# What Makes a Better Minibinder for a NUDIX Domain?

The target is a NUDIX domain-containing protein from a candidate division WWE3 bacterium.

Target sequence: MSDRHSVIPRTMCFIFNDNDVLLMKGSDKKEWAGKYDPVGGHIEAQEDVLDSALREIQEETGLIPDNASVRGIIHVSNFFHKNKMLFVITATTDTRKVVHGEEGTLEWIPIEQVHEINTFDDVKPIIDAVVALESHQLITGRIVFDDDNIPEVIDLNVREA

Starting minibinder, the first baseline: LSPLGLSEELLERYKAMAREKGIDPENITVDFREYYRKKGLTIEEVRELMAARRARWDGDDDDDN

Folding the sequences together gives this model.
């Protein structure tokens, strides 16, 4: 019998206040030091996807957002022998007050400047798609790596929900 | 305001900037081989970026606490 394809579920949470998005800059002690990424983490056993996103947001930023929505689902294939399902969450908040943690430093980045920020390379295409969404739309997509863990492609498509 | 609370003026500027770069935000494809070639990165530099990405995605539970 062949093994079934399996994925590790993870959230990517883009939090907005006014015209800024919240990004985390990796701390000097991390292998990703100086890179920017949205907050988020692995979805734990038995968690609802939105409950996971809210837990990660609170743990990593101290924020309790006014709202949060699943706005994208991205299938990551063949990354260091693992596959992931990334759930793209967007949220808004009325406060900019955050609590920094050991993972990194939180910065409110004007959306106009995000393409000048040293993000991981998948982050900018995802933000571009997220910013363009209408209320009833959803992103579906994929990120594919080769057998040497070199990325081949990212495809993101806006879908009518 | 957009669903994310972005001002309409900013959203239109952002979309215009994307179109100028040839990006259709409703259908984005990035060929990473071409992307890294245009950035002038060596294979070793790309491998370092992927190690960093792995650390961020898979190393969240490995902090010293």
């Amino acid at each position: 019998m062949s093994d079934r394809h399996s994925v590790i579920p993870r959230t990517m949470c883009f939090i907005f206040n006014d015209n800024d998005v919240l990004l985390m800059k990796g701390s000097d002690k991390k292998e990703w030091a100086g890179k920017y990424d949205p907050v988020g983490g692995h979805i734990e056993a038995q968690e609802d996807v939105l409950d996971s996103a809210l837990r990660e947001i609170q743990e990593e930023t101290g924020l309790i957002p006014d709202n949060a929505s699943v706005r994208g689902i991205i299938h990551v294939s063949n990354f260091f022998h693992k596959n992931k399902m990334l759930f793209v969450i967007t949220a808004t908040t009325d406060t900019r007050k955050v609590v920094h943690g050991e993972e990194g430093t939180l910065e409110w980045i004007p959306i106009e400047q995000v393409h000048e920020i040293n993000t991981f390379d998948d982050v900018k295409p995802i933000i571009d798609a997220v910013v363009a969404l209408e209320s009833h739309q959803l992103i579906t997509g994929r990120i594919v790596f080769d057998d040497d863990n070199i990325p081949e492609v990212i495809d993101l498509n806006v879908r009518e929900a | 305001l957009s669903p994310l609370g972005l001002s309409e003026e900013l959203l239109e500027r952002y979309k215009a900037m994307a179109r100028e770069k040839g990006i259709d935000p409703e259908n984005i494809t990035v060929d990473f081989r071409e992307y890294y070639r245009k950035k002038g990165l060596t294979i070793e530099e790309v491998r370092e970026l992927m190690a960093a990405r792995r650390a961020r995605w898979d190393g969240d539970d490995d902090d010293d606490n």

Every structure here is a computed model, and whether a swap helps or hurts binding is likewise a computer prediction that no experiment has checked.

## p.Pro3His

What happens when Pro3, in the binder's N-terminal loop, becomes His?

Prediction: the mutant ranks about level with the baseline, which stays in place. Pro3 rests against target Glu134 and Ser135. His3 keeps both contacts, reaches Leu133, and adds hydrogen bonds to the Arg71 side chain and the Leu133 backbone. His brings polar groups that Pro lacks, but the extra bonds probably add little overall.

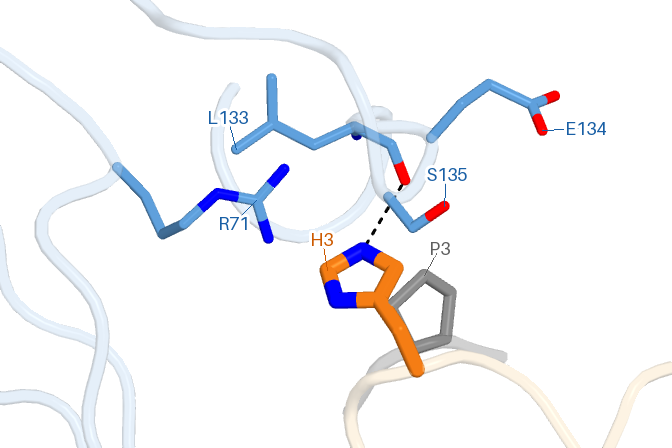
p.Pro3His, with the old side chain in gray, the new one in orange and target Arg71, Leu133, Glu134 and Ser135 in blue. In every panel, a dashed line is a polar contact in that particular model; some don't hold up in repeat predictions, and the text doesn't count them.

## p.Thr29Val

Thr29 lies on the binder's strand. Does it need its hydroxyl, or will Val do?

Prediction: binding strength is essentially unchanged, so the baseline stands. Thr29 hydrogen-bonds to target Asp155. Val29 cannot, and makes only slight contact with Val153, Ile154 and Asp155. The backbone hydrogen bond from binder Arg56 to target Arg10 also disappears. The likely reading is that the Asp155 bond contributes little.

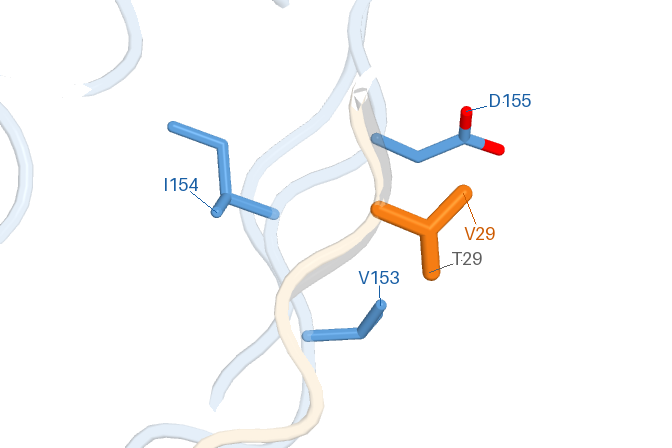
p.Thr29Val beside target Val153, Ile154 and Asp155.

## p.Ala55Ile

Ala55 sits on the binder's third helix. How does a much larger Ile fare there?

Prediction: the mutant is about as likely to bind as the baseline, by the model, and is not carried forward. Both side chains touch target Glu31, and Ile55 gains no new partner. The Arg56 backbone bond to target Arg10 is lost here too. Extra greasy bulk probably earns little beside a charged residue.

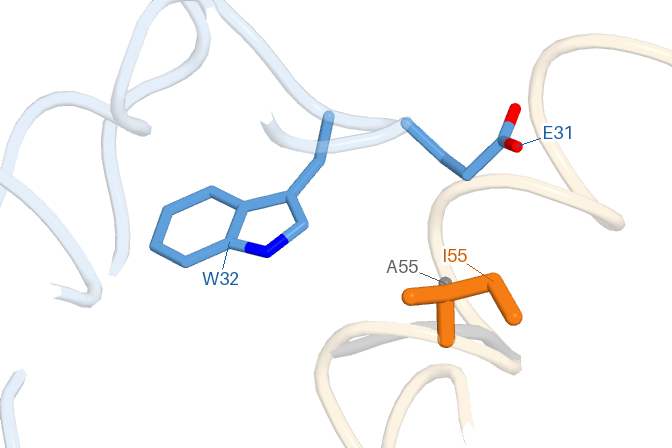
p.Ala55Ile, with target Glu31 and Trp32 drawn.

## p.Ile28Val

Ile28 is on the binder's strand. What does trimming it to Val, one carbon smaller, do?

Prediction: the mutant ranks lower, and the baseline is kept. Ile28 nestles against target Pro125, Asp128 and Ala129. Val28 keeps Pro125 and touches Leu156, but loses the other two. The backbone pairing with Leu156 survives, so the shorter side chain is the likelier problem. Contacts made by binder Ser7, Pro25 and Arg56 also vanish, so the loss may not be purely local.

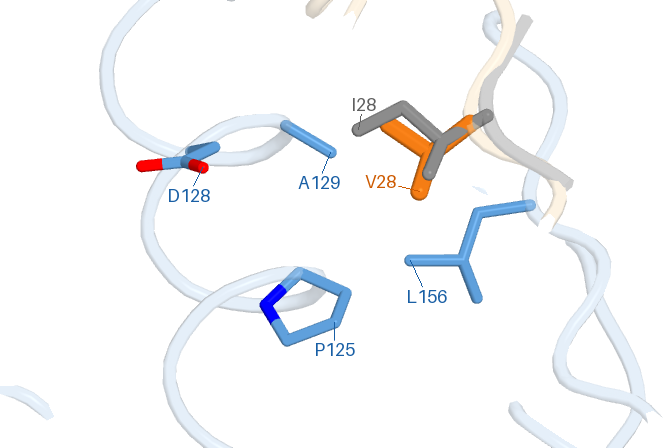
p.Ile28Val, with target Pro125, Asp128, Ala129 and Leu156 drawn.

## p.Arg53Pro

Arg53 is in the middle of the third helix. Can Pro take its place?

Prediction: the mutant is expected to be a far weaker binder, and the baseline remains. Arg53 forms salt bridges with target Asp37 and Asp122 and lies against Phe79 and Phe120. With Pro53, the model no longer settles on a trustworthy bound arrangement. Pro removes the positive charge and tends to break helices, and either effect could contribute.

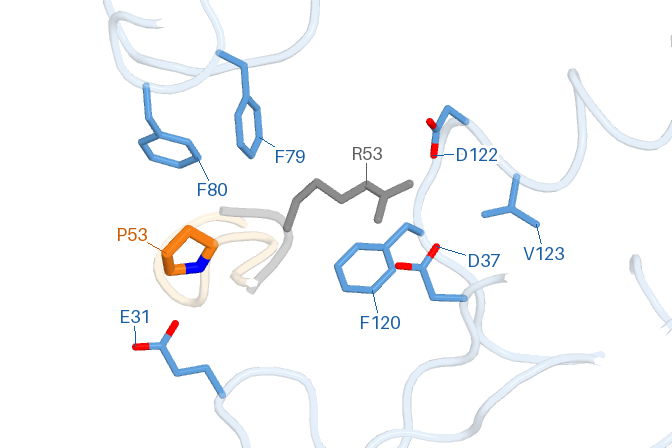
p.Arg53Pro, with target Glu31, Asp37, Phe79, Phe80, Phe120, Asp122 and Val123 drawn.

## p.Arg56Val

Arg56, also on the third helix, has a crowded set of partners. What if it becomes Val?

Prediction: affinity comes out roughly the same, and the baseline does not change. Arg56 makes salt bridges with target Asp37 and Glu103, bonds to the Pro38 backbone, and packs against Trp32 and Phe120. It also sits near the like-charged Arg10. Val56 keeps only the two aromatic contacts. Elsewhere, binder Arg33 gains a salt bridge with target Asp146, and binder Trp57 touches Asp122 and Phe145, which may offset the loss.

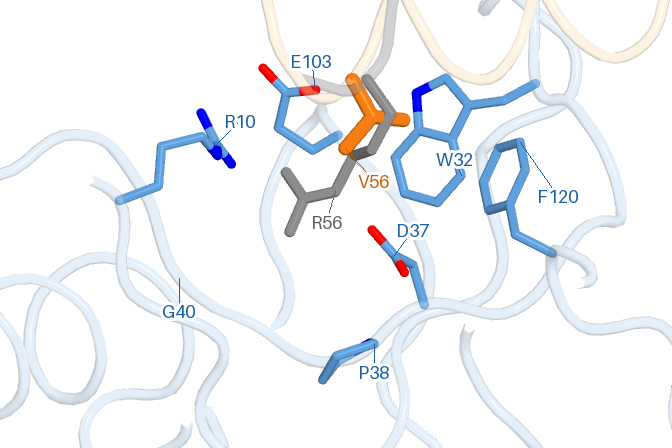
p.Arg56Val, with target Arg10, Trp32, Asp37, Pro38, Gly40, Glu103 and Phe120 drawn.

## p.Asp58Glu

Near the end of the third helix, Asp58 is acidic. Does a longer acid change anything?

Prediction: there is no clear difference in binding, and the baseline holds. Asp58 forms a salt bridge with target Lys84, while Glu58 forms one with Lys82 instead. The negative charge is preserved and still finds a lysine, which plausibly explains the tie.

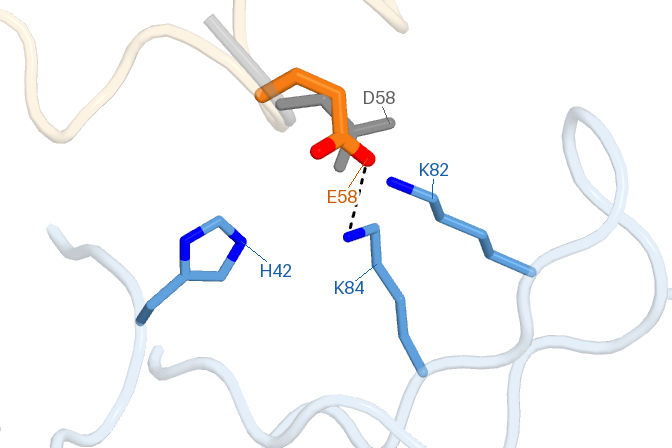
p.Asp58Glu, with target His42, Lys82 and Lys84 drawn.

## p.Asp60Ala

Asp60 is close to the binder's C-terminal end. What if its charge is removed altogether?

Prediction: the mutant and the baseline rank about equally, so the baseline stays. Neither Asp60 nor Ala60 has a lasting contact with the target. With no partner to lose, a neutral result is unsurprising.

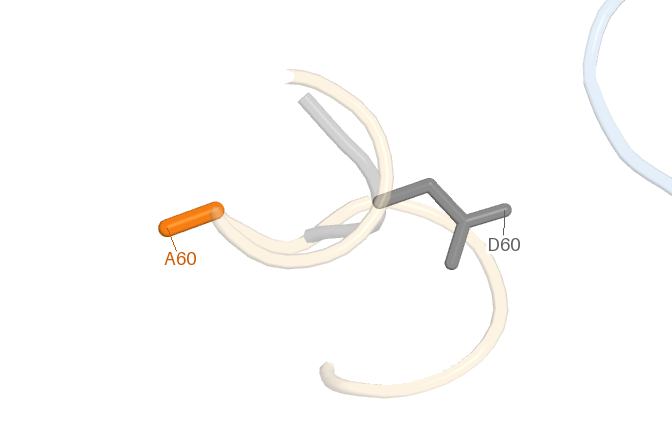
p.Asp60Ala, with the old binder laid onto the new pose and no target residue close enough to be drawn.

## p.Leu11Ala

Leu11 is on the binder's first helix. How much does its bulk matter?

Prediction: the mutant is about as strong a binder as the baseline, which is retained. Leu11 leans on target Val131, and the smaller Ala11 only grazes it. Binder Leu4 now packs against Val131, perhaps making up for the lost greasy contact.

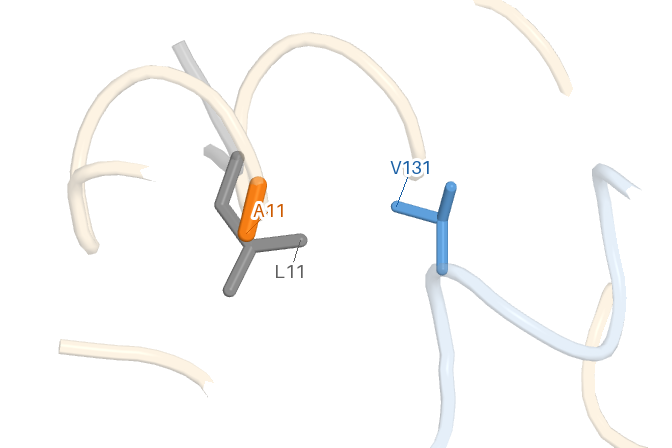
p.Leu11Ala beside target Val131.

## p.Ala52Glu

Ala52 is a small residue on the third helix. What does a longer, negatively charged Glu do?

Prediction: the ranking hardly moves, and the baseline is unchanged. Ala52 packs against target Trp32 and Phe120. Glu52 keeps Trp32, loses Phe120 and gains a salt bridge with Lys35. One contact seems to have been traded for another.

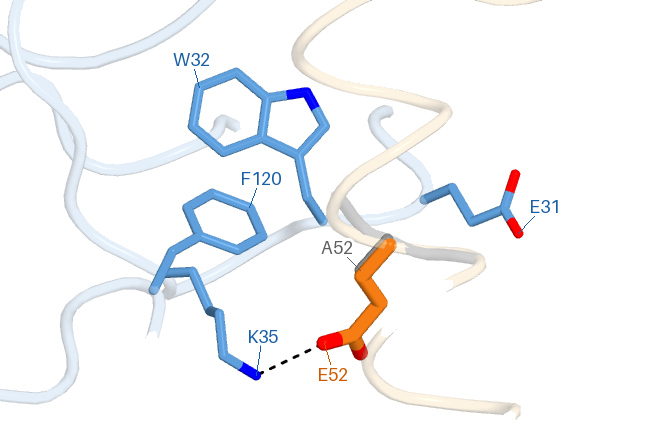
p.Ala52Glu, with target Glu31, Trp32, Lys35 and Phe120 drawn.

## p.Arg54Met

Arg54 faces two target aromatics from the third helix. Would uncharged Met suit them as well?

Prediction: the two are expected to bind about equally well, and the baseline stays. Both side chains pack against target Phe79 and Phe80, so the Arg charge seems unnecessary for this contact. Binder Arg33 gains a salt bridge with target Asp146 and binder Asp58 a hydrogen bond to His42, without a visible benefit in rank.

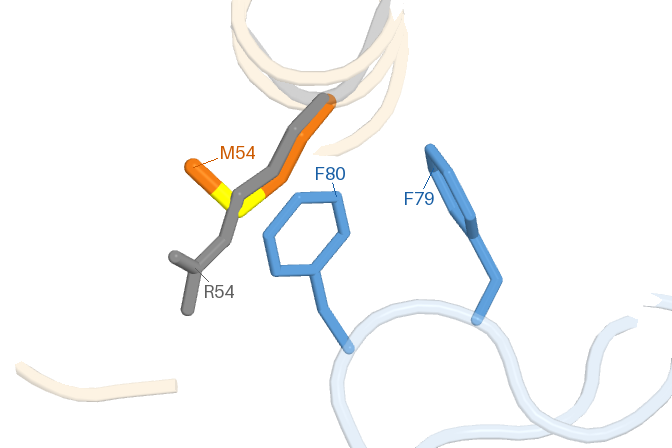
p.Arg54Met, with target Phe79 and Phe80 drawn.

## p.Glu26Gln

Glu26 is in the loop just before the binder's strand. What follows if Gln, similar in size but neutral, replaces it?

Prediction: the mutant ranks higher and becomes the new baseline. Its listed contacts are the same before and after: backbone pairing with target Val158 and packing against that residue. They therefore do not explain the gain. Removing the negative charge may help, but that is only an inference.

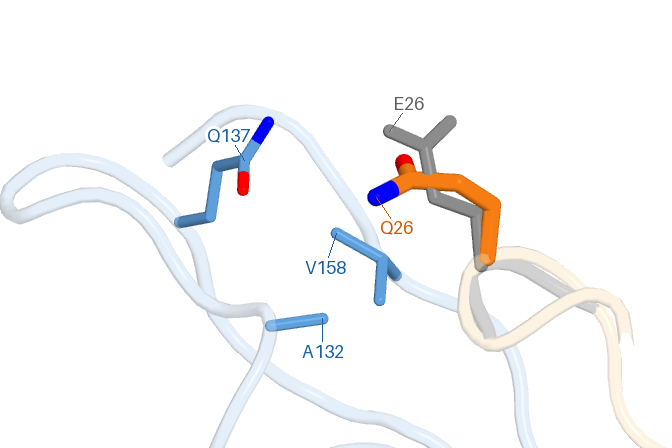
p.Glu26Gln, with target Ala132, Gln137 and Val158 drawn.

## p.Arg56Leu

With Gln26 in the baseline, Arg56 is tested again. How does Leu compare?

Prediction: predicted affinity is about the same, so the Gln26 baseline remains. Leu56 gives up the salt bridges with target Asp37 and Glu103 and the bond to the Pro38 backbone. It still packs against Trp32, Asp37 and Phe120, and binder Ala55 now touches Trp32 as well. As with Val56, greasy packing may compensate for the lost charge.

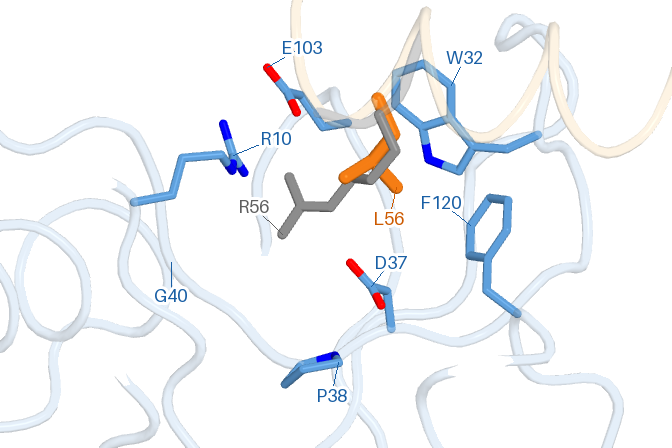
p.Arg56Leu, with target Arg10, Trp32, Asp37, Pro38, Gly40, Glu103 and Phe120 drawn.

## p.Leu49Met

Leu49 is on the third helix, at the margin of the interface. Does the more flexible Met alter binding?

Prediction: the mutant is neither more nor less likely to bind, by the model, and the baseline stays. Both side chains only skim target Lys35, Phe120 and Asp121. Other contacts shift: binder Lys39 loses its salt bridge with Asp121, while binder Lys21 reaches His115. Those changes do not add up to a clear effect.

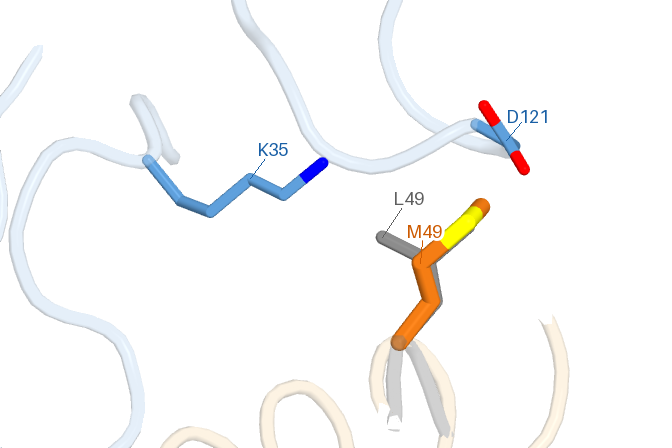
p.Leu49Met, with target Lys35 and Asp121 drawn.

## p.Thr29Tyr

Thr29 returns, this time with a large aromatic replacement. What does Tyr do on the strand?

Prediction: binding is again much the same, and the baseline is kept. The hydrogen bond to target Asp155 gives way to packing against Val153 and Asp155. Like Val29, Tyr29 suggests that this position is forgiving.

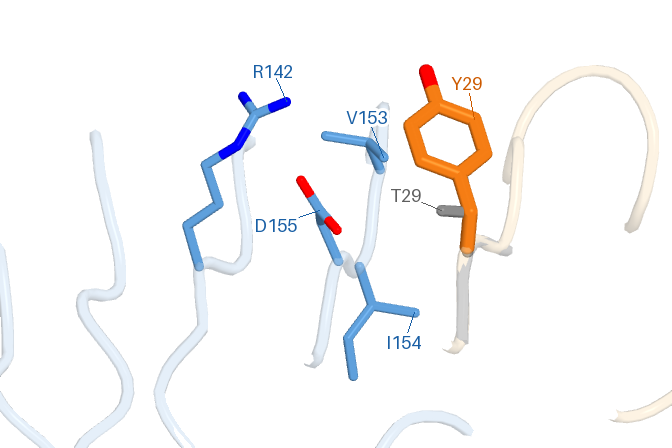
p.Thr29Tyr, with target Arg142, Val153, Ile154 and Asp155 drawn.

## p.Leu10Ile

Leu10 is on the first helix. What changes when Ile, equal in size but branched differently, takes over?

Prediction: the mutant is expected to be a stronger binder and becomes the baseline. Leu10 packs against target Asn19, Ile111 and Glu112, whereas Ile10 keeps only Asn19. Binder Lys21 gains contact with His115. With fewer direct contacts at the swapped residue, the contacts do not clearly explain the improvement.

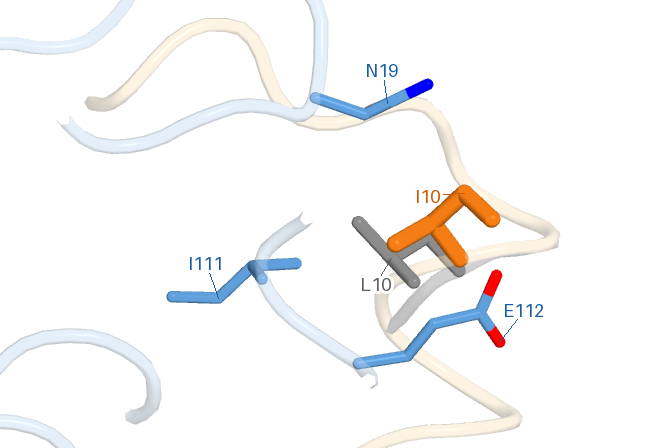
p.Leu10Ile, with target Asn19, Ile111 and Glu112 drawn.

## The final design

The best design overall combines p.Glu26Gln and p.Leu10Ile, and it ranks higher than the starting minibinder.

Final sequence: LSPLGLSEEILERYKAMAREKGIDPQNITVDFREYYRKKGLTIEEVRELMAARRARWDGDDDDDN

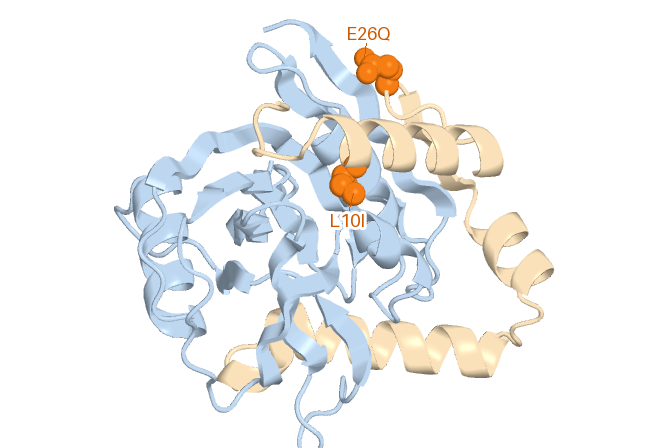
The whole final complex, with the target in pale blue, the binder in pale orange and the side chains that differ from the start as orange spheres.

## What this target wants from a binder

The predictions favor keeping Arg53, whose positive charge meets target Asp37 and Asp122 beside Phe79 and Phe120. Only Pro was tried there, so the clear warning is against Pro within this helix, not against every other side chain. On the strand, they favor Ile at position 28 over the shorter Val, to fill the space by Pro125, Asp128 and Ala129.

Position 26 favors neutral Gln over Glu beside Val158, and position 10 favors Ile over Leu near Asn19. Both preferences rest on ranking more than on any visible contact.

Other positions look tolerant. Position 56 accepts Arg, Val or Leu, and position 29 accepts Thr, Val or Tyr. Position 54 needs only something that can lie along Phe79 and Phe80, while an acid of either length at 58 can find a lysine. Added contacts at positions 3 and 52 bring no clear gain, so a longer contact list is not a reliable guide.

Binder Trp57, which packs among Arg10, Val76, Phe79, Lys84 and Leu86, and Tyr35 and Tyr36, which bond to Asp121, also look central in the model. None was swapped, so their importance remains untested.